Biochemist: The target is a winged helix-turn-helix domain-containing protein from Bacillota: MCTAPVSLSKKYNGLDVNYFTRTVTDDKGDKIHLTAKEFDLLYFLSSHKGQVFTKEQIYENVWGYDNVPDASNLSSFIRKIRLKIEPYPDNPRYIITVWGVGYKFSGEEKP

The starting binder is an antibody Fv, numbered sequentially along each chain: VH: QITLKESGPTLVKPTQTLTLTCTVSGFSLTHYKVHWIRQPPGKALEWLGVITFNDEKRYNAAFMSRLTITKDNSKNQVVLTMNNMDPVDTATYYCARIDVHTDVLAYWGQGTLVTVSS VL: DIQMTQSPSSLSASVGDRVTITCKASQDIDGITAWYQQKPGKAPKLLIYDVSNRYTGVPDRFSGSGYGTDFTFTISSLQPEDIATYFCQQSLGGISTFGQGTKLEIK

Predicted starting complex, target first:
């Protein structure tokens, strides 16, 4: 009965994020494998393009109130995603660190 | 193989301008940042600044009035310029790059000692 | 700006001893915490990143721990080749801040 709208696909220059199929593809059409939590984090940020989220906000929205990761910080999860989706992870175009605050998504949308 | 190597004068007089060149190999300056760090003898490392792939620069506030970082992508060179040198600026100067798998500085040049004295 | 306060400033220990060095950040910014070894005349060598992860080729006697603003570096069994100065570092957004260093000597 409930179907995800095709409009939940977000297209960016170099990156296509499809919430319905939970897939990410590059501009050559090749799939980029993300773990479930990596996808959730990417989708959360990209769904709120330009908005800066603190570490606490990201944990609450992506991991939920009671599921904060024990073994690594958020920076490690962000690095793992950047290694997979950023052409040059040292100069990211999608997931941007906002010093002293948190992270935002800045991908340039395709028309 | 990623390498960085600092070159330039080893002796500078007070008030003169220091110019150091970092020559890089194994990566492109169009894709990676390069950082400058110095270490006075027997003292802590001091981060000086960074230049990004698109020529954006960030400097340590303590040095920003007299520090300039530039680069030439075609020559694989990053240049540090520091004006009005003083004997307290005597230090070993390093250029360095992160390893993207760690996001911290992992590739360092061997460093060059610059002595500032009359 | 973040300041990193490292202690002790120097330390003398015997081969086989457990060595602990601490580092305190002036604020918690979810930065990347690292530890470096530096021998005389050499550039720093990365040992630990992300608080507790060993860099490639680093022996397992080196470890790190911590949370928030308080970080600890440990050598579980000191070896003669571990004579060096050790630095903590925190990095965020391309800006790096280093601790003052701990000079480690063998008794």

Where do they meet?

Structural biologist: The structures and binding outcomes here are all computed, not measured. The heavy chain covers the target's Y88 to N91 loop and helical R79 and L83. The light chain reaches target K55, L74, S75, R79 and W99. Each design is compared with the template, the best so far.

Biochemist: Evaluate three heavy-chain mutations together: Y to F at position 32, F to I at 53 and D to N at 103.

Structural biologist: This design probably falls far short of the start. The original residues touch target D90, N91 and R79, respectively. The variant cannot be placed reliably, and no single mutation can be blamed.

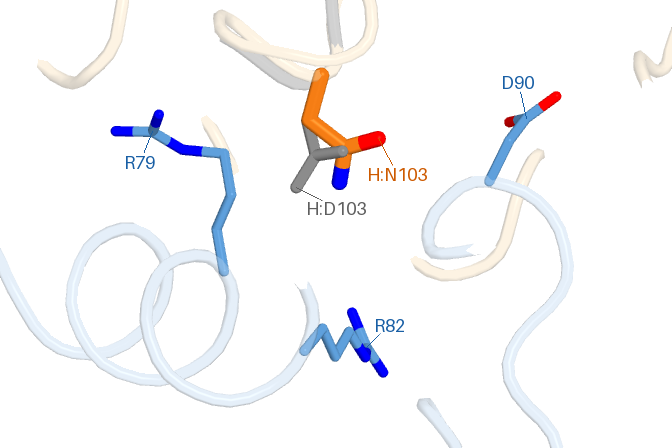
Heavy-chain D to N at position 103, with the old side chain gray, the new orange, and target R79, R82 and D90 blue. Here and below, any dashes link polar atoms that lie close in one sampled model; the text counts only contacts that most of the models share.

Biochemist: Tell me if light-chain I to L at position 32 compromises binding.

Structural biologist: No, it strengthens predicted binding and becomes the template. Both side chains rest against target S75. Heavy-chain D103 gains a salt bridge to target R79 and light-chain D30 a backbone hydrogen bond to target N73, while heavy-chain H101 loses its backbone bond to R79. Leucine's different branching may let the loops settle better.

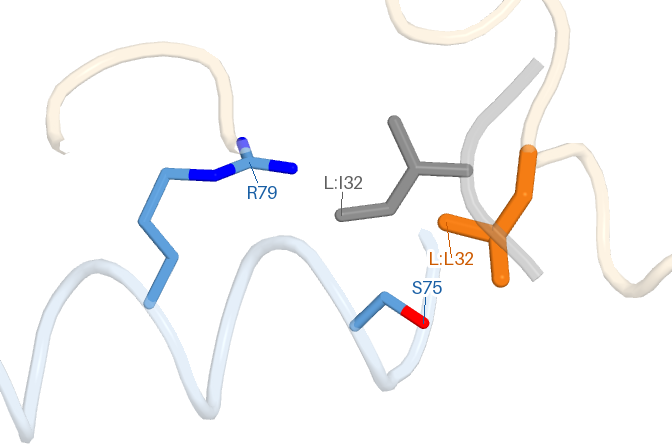
Light-chain I to L at position 32, with target S75 and R79.

Biochemist: Would light-chain G to D at position 93 hurt?

Structural biologist: It should actually help, and it carries forward. Glycine only grazes target W99 and G100. Aspartate lies against W99 and hydrogen-bonds to the G100 backbone, plausibly anchoring this loop.

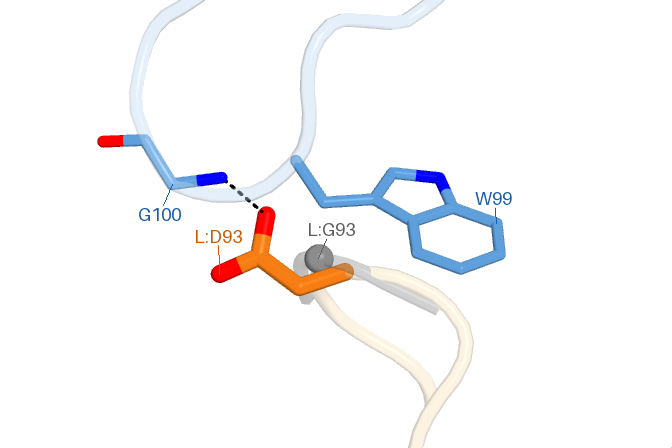
Light-chain G to D at position 93, with target W99 and G100.

Biochemist: Does light-chain D to I at position 30 outperform the template?

Structural biologist: No, it is predicted to do far worse. Aspartate makes a salt bridge with target K55 and hydrogen bonds to the side chain and backbone of target S75. Isoleucine merely leans on K55, and contacts gained elsewhere apparently cannot replace that polar network.

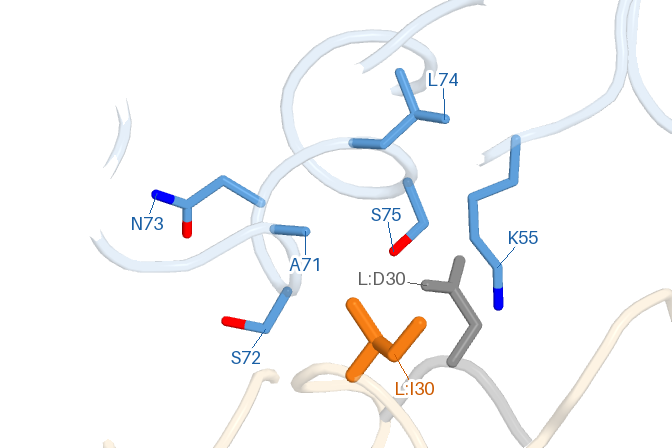
Light-chain D to I at position 30, with target K55 and S75.

Biochemist: Which way does binding move with light-chain G to L at position 31?

Structural biologist: Predicted binding stays flat, so the template stands. Leucine turns a glancing contact with target N73 into packing, without evident benefit.

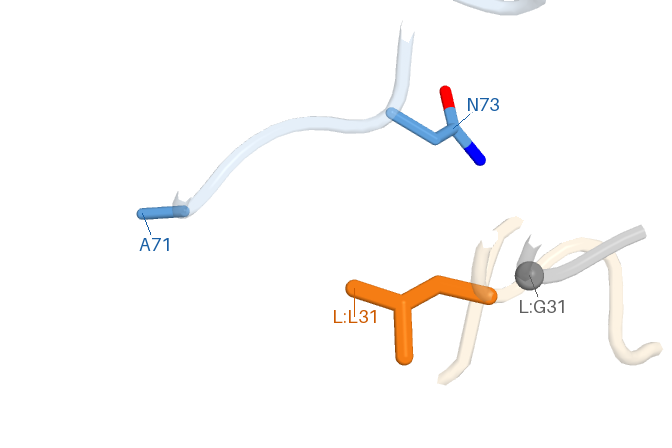
Light-chain G to L at position 31, with target A71 and N73.

Biochemist: Evaluate heavy-chain D to E at position 103.

Structural biologist: It probably matches the template, which keeps aspartate. Both acids pack and pair with target R79. The longer glutamate also bridges to target R82, with no apparent reward.

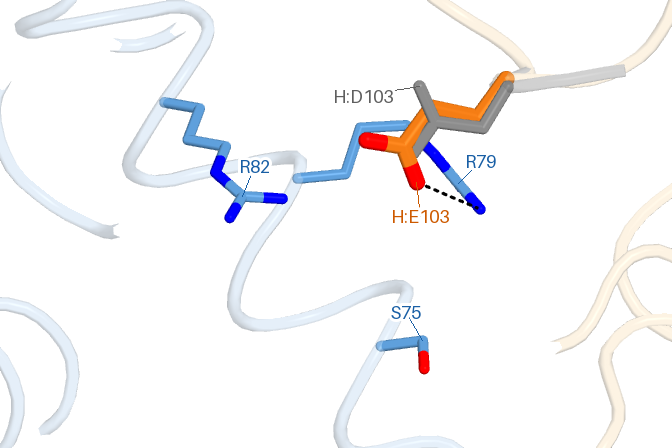
Heavy-chain D to E at position 103, with target R79 and R82.

Biochemist: Does heavy-chain H to R at position 101 compromise binding?

Structural biologist: No, modelled binding is about the same, and the template stays. Histidine sits against target L83, whereas arginine only brushes L83 and R79, suggesting that this packing is dispensable.

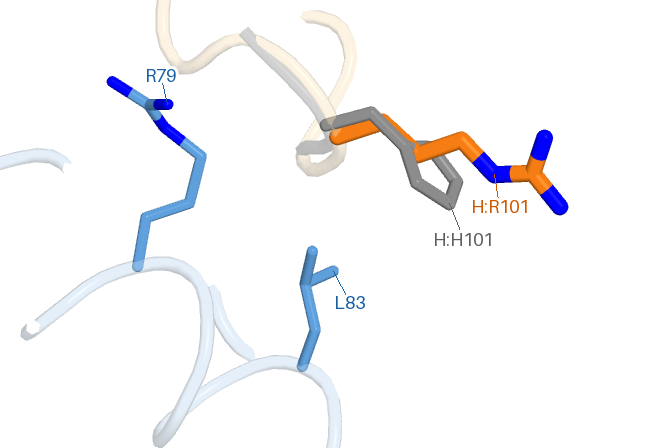
Heavy-chain H to R at position 101, with target R79 and L83.

Biochemist: Would it hurt to combine heavy-chain I to Y at position 98, H to I at 101 and D to Y at 103?

Structural biologist: Yes, it is predicted to hurt badly. In the template, these residues meet target D90, L83 and R79, respectively. Bulky tyrosines and a lost charge could disrupt that fit, but the variant's placement is uncertain and the effects cannot be separated.

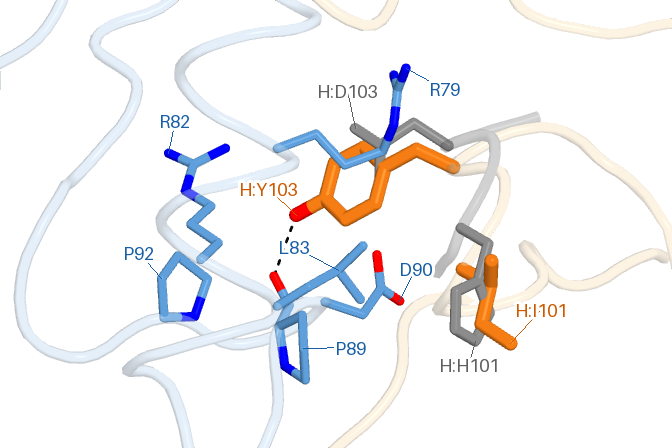
Heavy-chain D to Y at position 103 and H to I at 101, with target R79, L83 and D90.

Biochemist: Does heavy-chain T to P at position 102 beat the template?

Structural biologist: No, it is expected to fall far behind. Threonine's backbone hydrogen-bonds to target R79. Proline's ring may distort that backbone, although there is no dependable model of the complex to confirm it.

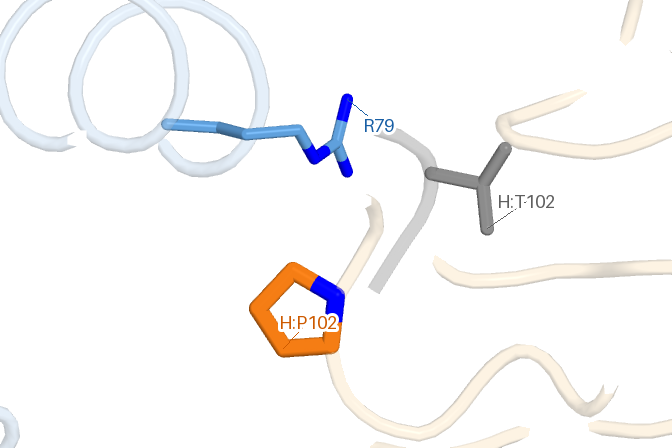
Heavy-chain T to P at position 102, overlaid on the template's pose, with target R79.

Biochemist: Where does binding go with heavy-chain F to A at position 53 and H to R at 101, plus light-chain T to L at 33?

Structural biologist: Upward in the predictions, making this the template. Alanine retains phenylalanine's contact with target N91, and neighboring heavy-chain N54 gains a hydrogen bond to N91, perhaps because it has more room. The arginine again loosens contact with target L83 and is neutral alone. Neither residue at light-chain 33 steadily touches the target. No single mutation can take the credit.

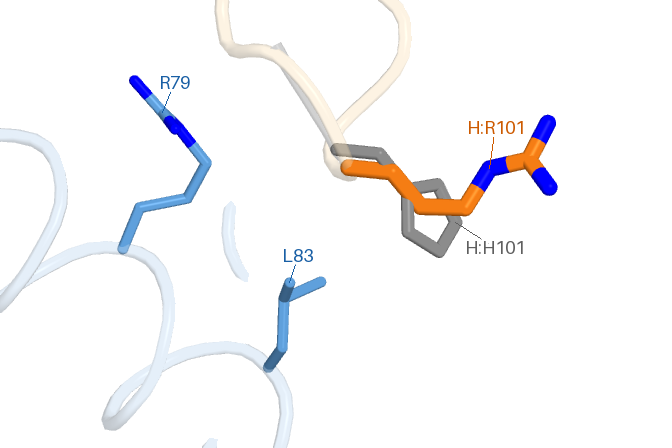
Heavy-chain H to R at position 101, with target R79 and L83.

Biochemist: Evaluate heavy-chain N to G at position 54 and D to N at 103, with light-chain Y to N at 49.

Structural biologist: It probably underperforms the template. Glycine gives up the hydrogen bond to target N91, heavy-chain N103 loses the salt bridge to target R79, and light-chain 49 loses a faint R79 contact. The bridge from light-chain D28 to target K55 also disappears. Any of these losses could contribute.

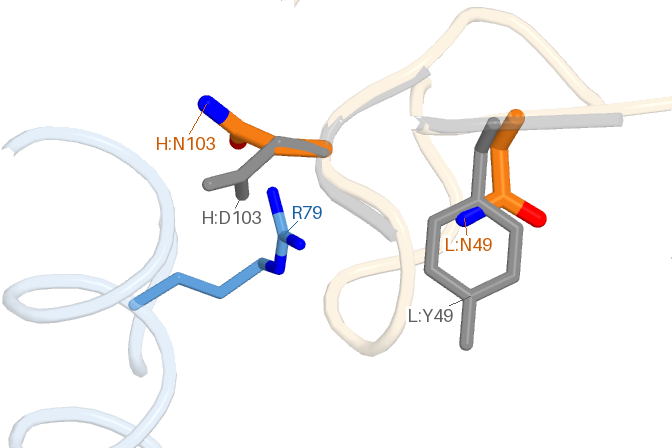
Heavy-chain D to N at position 103 and light-chain Y to N at 49, with target R79.

Biochemist: Tell me if light-chain L to H at position 32 compromises binding.

Structural biologist: Yes, predicted binding weakens, so leucine stays. Histidine keeps the packing against target S75 and adds a hydrogen bond. However, light-chain D30 loses its S75 bonds, and light-chain D28 its bridge to target K55. Those losses seem to outweigh the gains here and elsewhere.

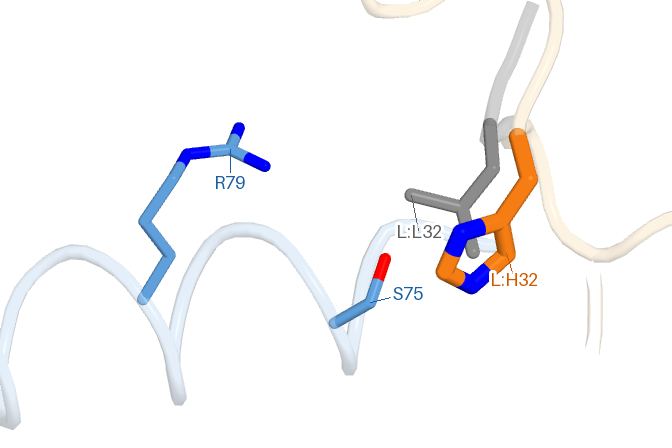
Light-chain L to H at position 32, with target S75 and R79.

Biochemist: Would heavy-chain T to D at position 102 hurt, alongside light-chain G to T at 31 and D to Y at 93?

Structural biologist: Yes, the predicted loss is large. Heavy-chain D102 keeps the backbone bond to target R79, and light-chain T31 engages target N73 and S75 where glycine does little. Light-chain Y93 still bonds to target G100, while adding a bond to the target's K55 backbone and packing along its G100 to Y103 stretch. Light-chain D30 loses its K55 salt bridge, which may matter, but the contacts don't fully explain the drop.

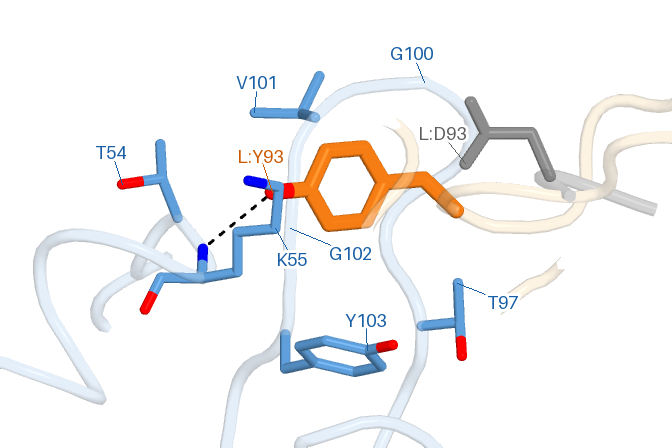
Light-chain D to Y at position 93, with target K55 and G100 to Y103.

Biochemist: Does heavy-chain N to Q at position 54 outperform the template?

Structural biologist: No, they should perform alike, and asparagine stays. Both amides hydrogen-bond to target N91, so the extra length seems tolerated.

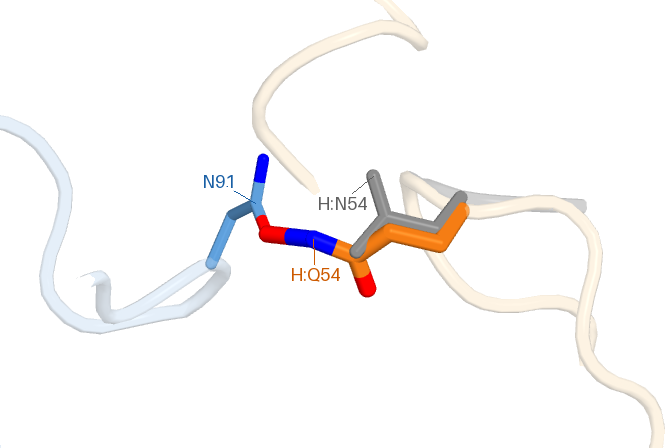
Heavy-chain N to Q at position 54, with target N91.

Biochemist: Which direction does binding move with light-chain G to N at position 94?

Structural biologist: It is predicted to stay level, so glycine remains. Asparagine makes fuller contact with target W99, to no clear advantage.

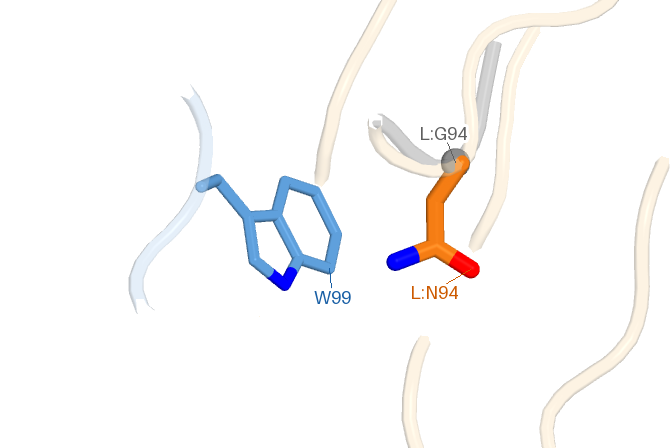
Light-chain G to N at position 94, with target W99.

Biochemist: Which design ranks best overall?

Structural biologist: The one with heavy-chain A53 and R101 and light-chain L32, L33 and D93. It has a confidently modelled interface and is predicted to bind far better than the start: VH: QITLKESGPTLVKPTQTLTLTCTVSGFSLTHYKVHWIRQPPGKALEWLGVITANDEKRYNAAFMSRLTITKDNSKNQVVLTMNNMDPVDTATYYCARIDVRTDVLAYWGQGTLVTVSS VL: DIQMTQSPSSLSASVGDRVTITCKASQDIDGLLAWYQQKPGKAPKLLIYDVSNRYTGVPDRFSGSGYGTDFTFTISSLQPEDIATYFCQQSLDGISTFGQGTKLEIK

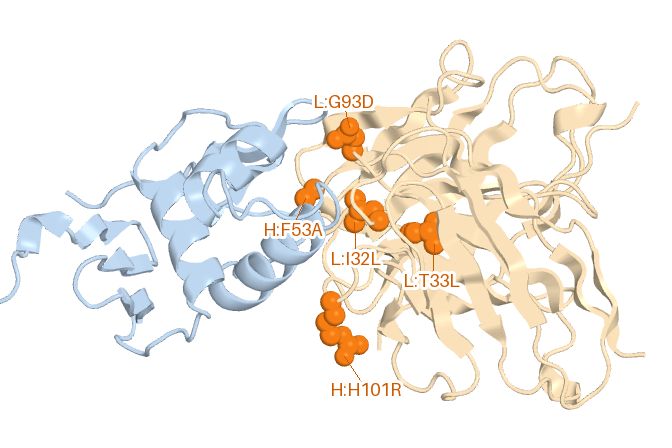
The final complex, with the target pale blue, the binder pale orange and side chains differing from the start as orange spheres.

Biochemist: What does this target want from a binder?

Structural biologist: The predictions favor acids facing its basic residues: light-chain D28 and D30 at target K55, and light-chain D50 with heavy-chain D103 or E103 at target R79. They also favor light-chain L32 against target S75 and light-chain D93 at the target's G100 backbone. An amide at heavy-chain 54 suits target N91. Heavy-chain K33 pairs with target D90, and heavy-chain V100 covers target L83 and P89, though neither is varied here.

They disfavor isoleucine at light-chain 30, histidine at light-chain 32 and proline at heavy-chain 102. Removing the charge at heavy-chain 103 looks risky, although it only occurs alongside other mutations. Extra contacts alone bring little predicted benefit, and designs that break the polar network around target K55 and S75 fare worse.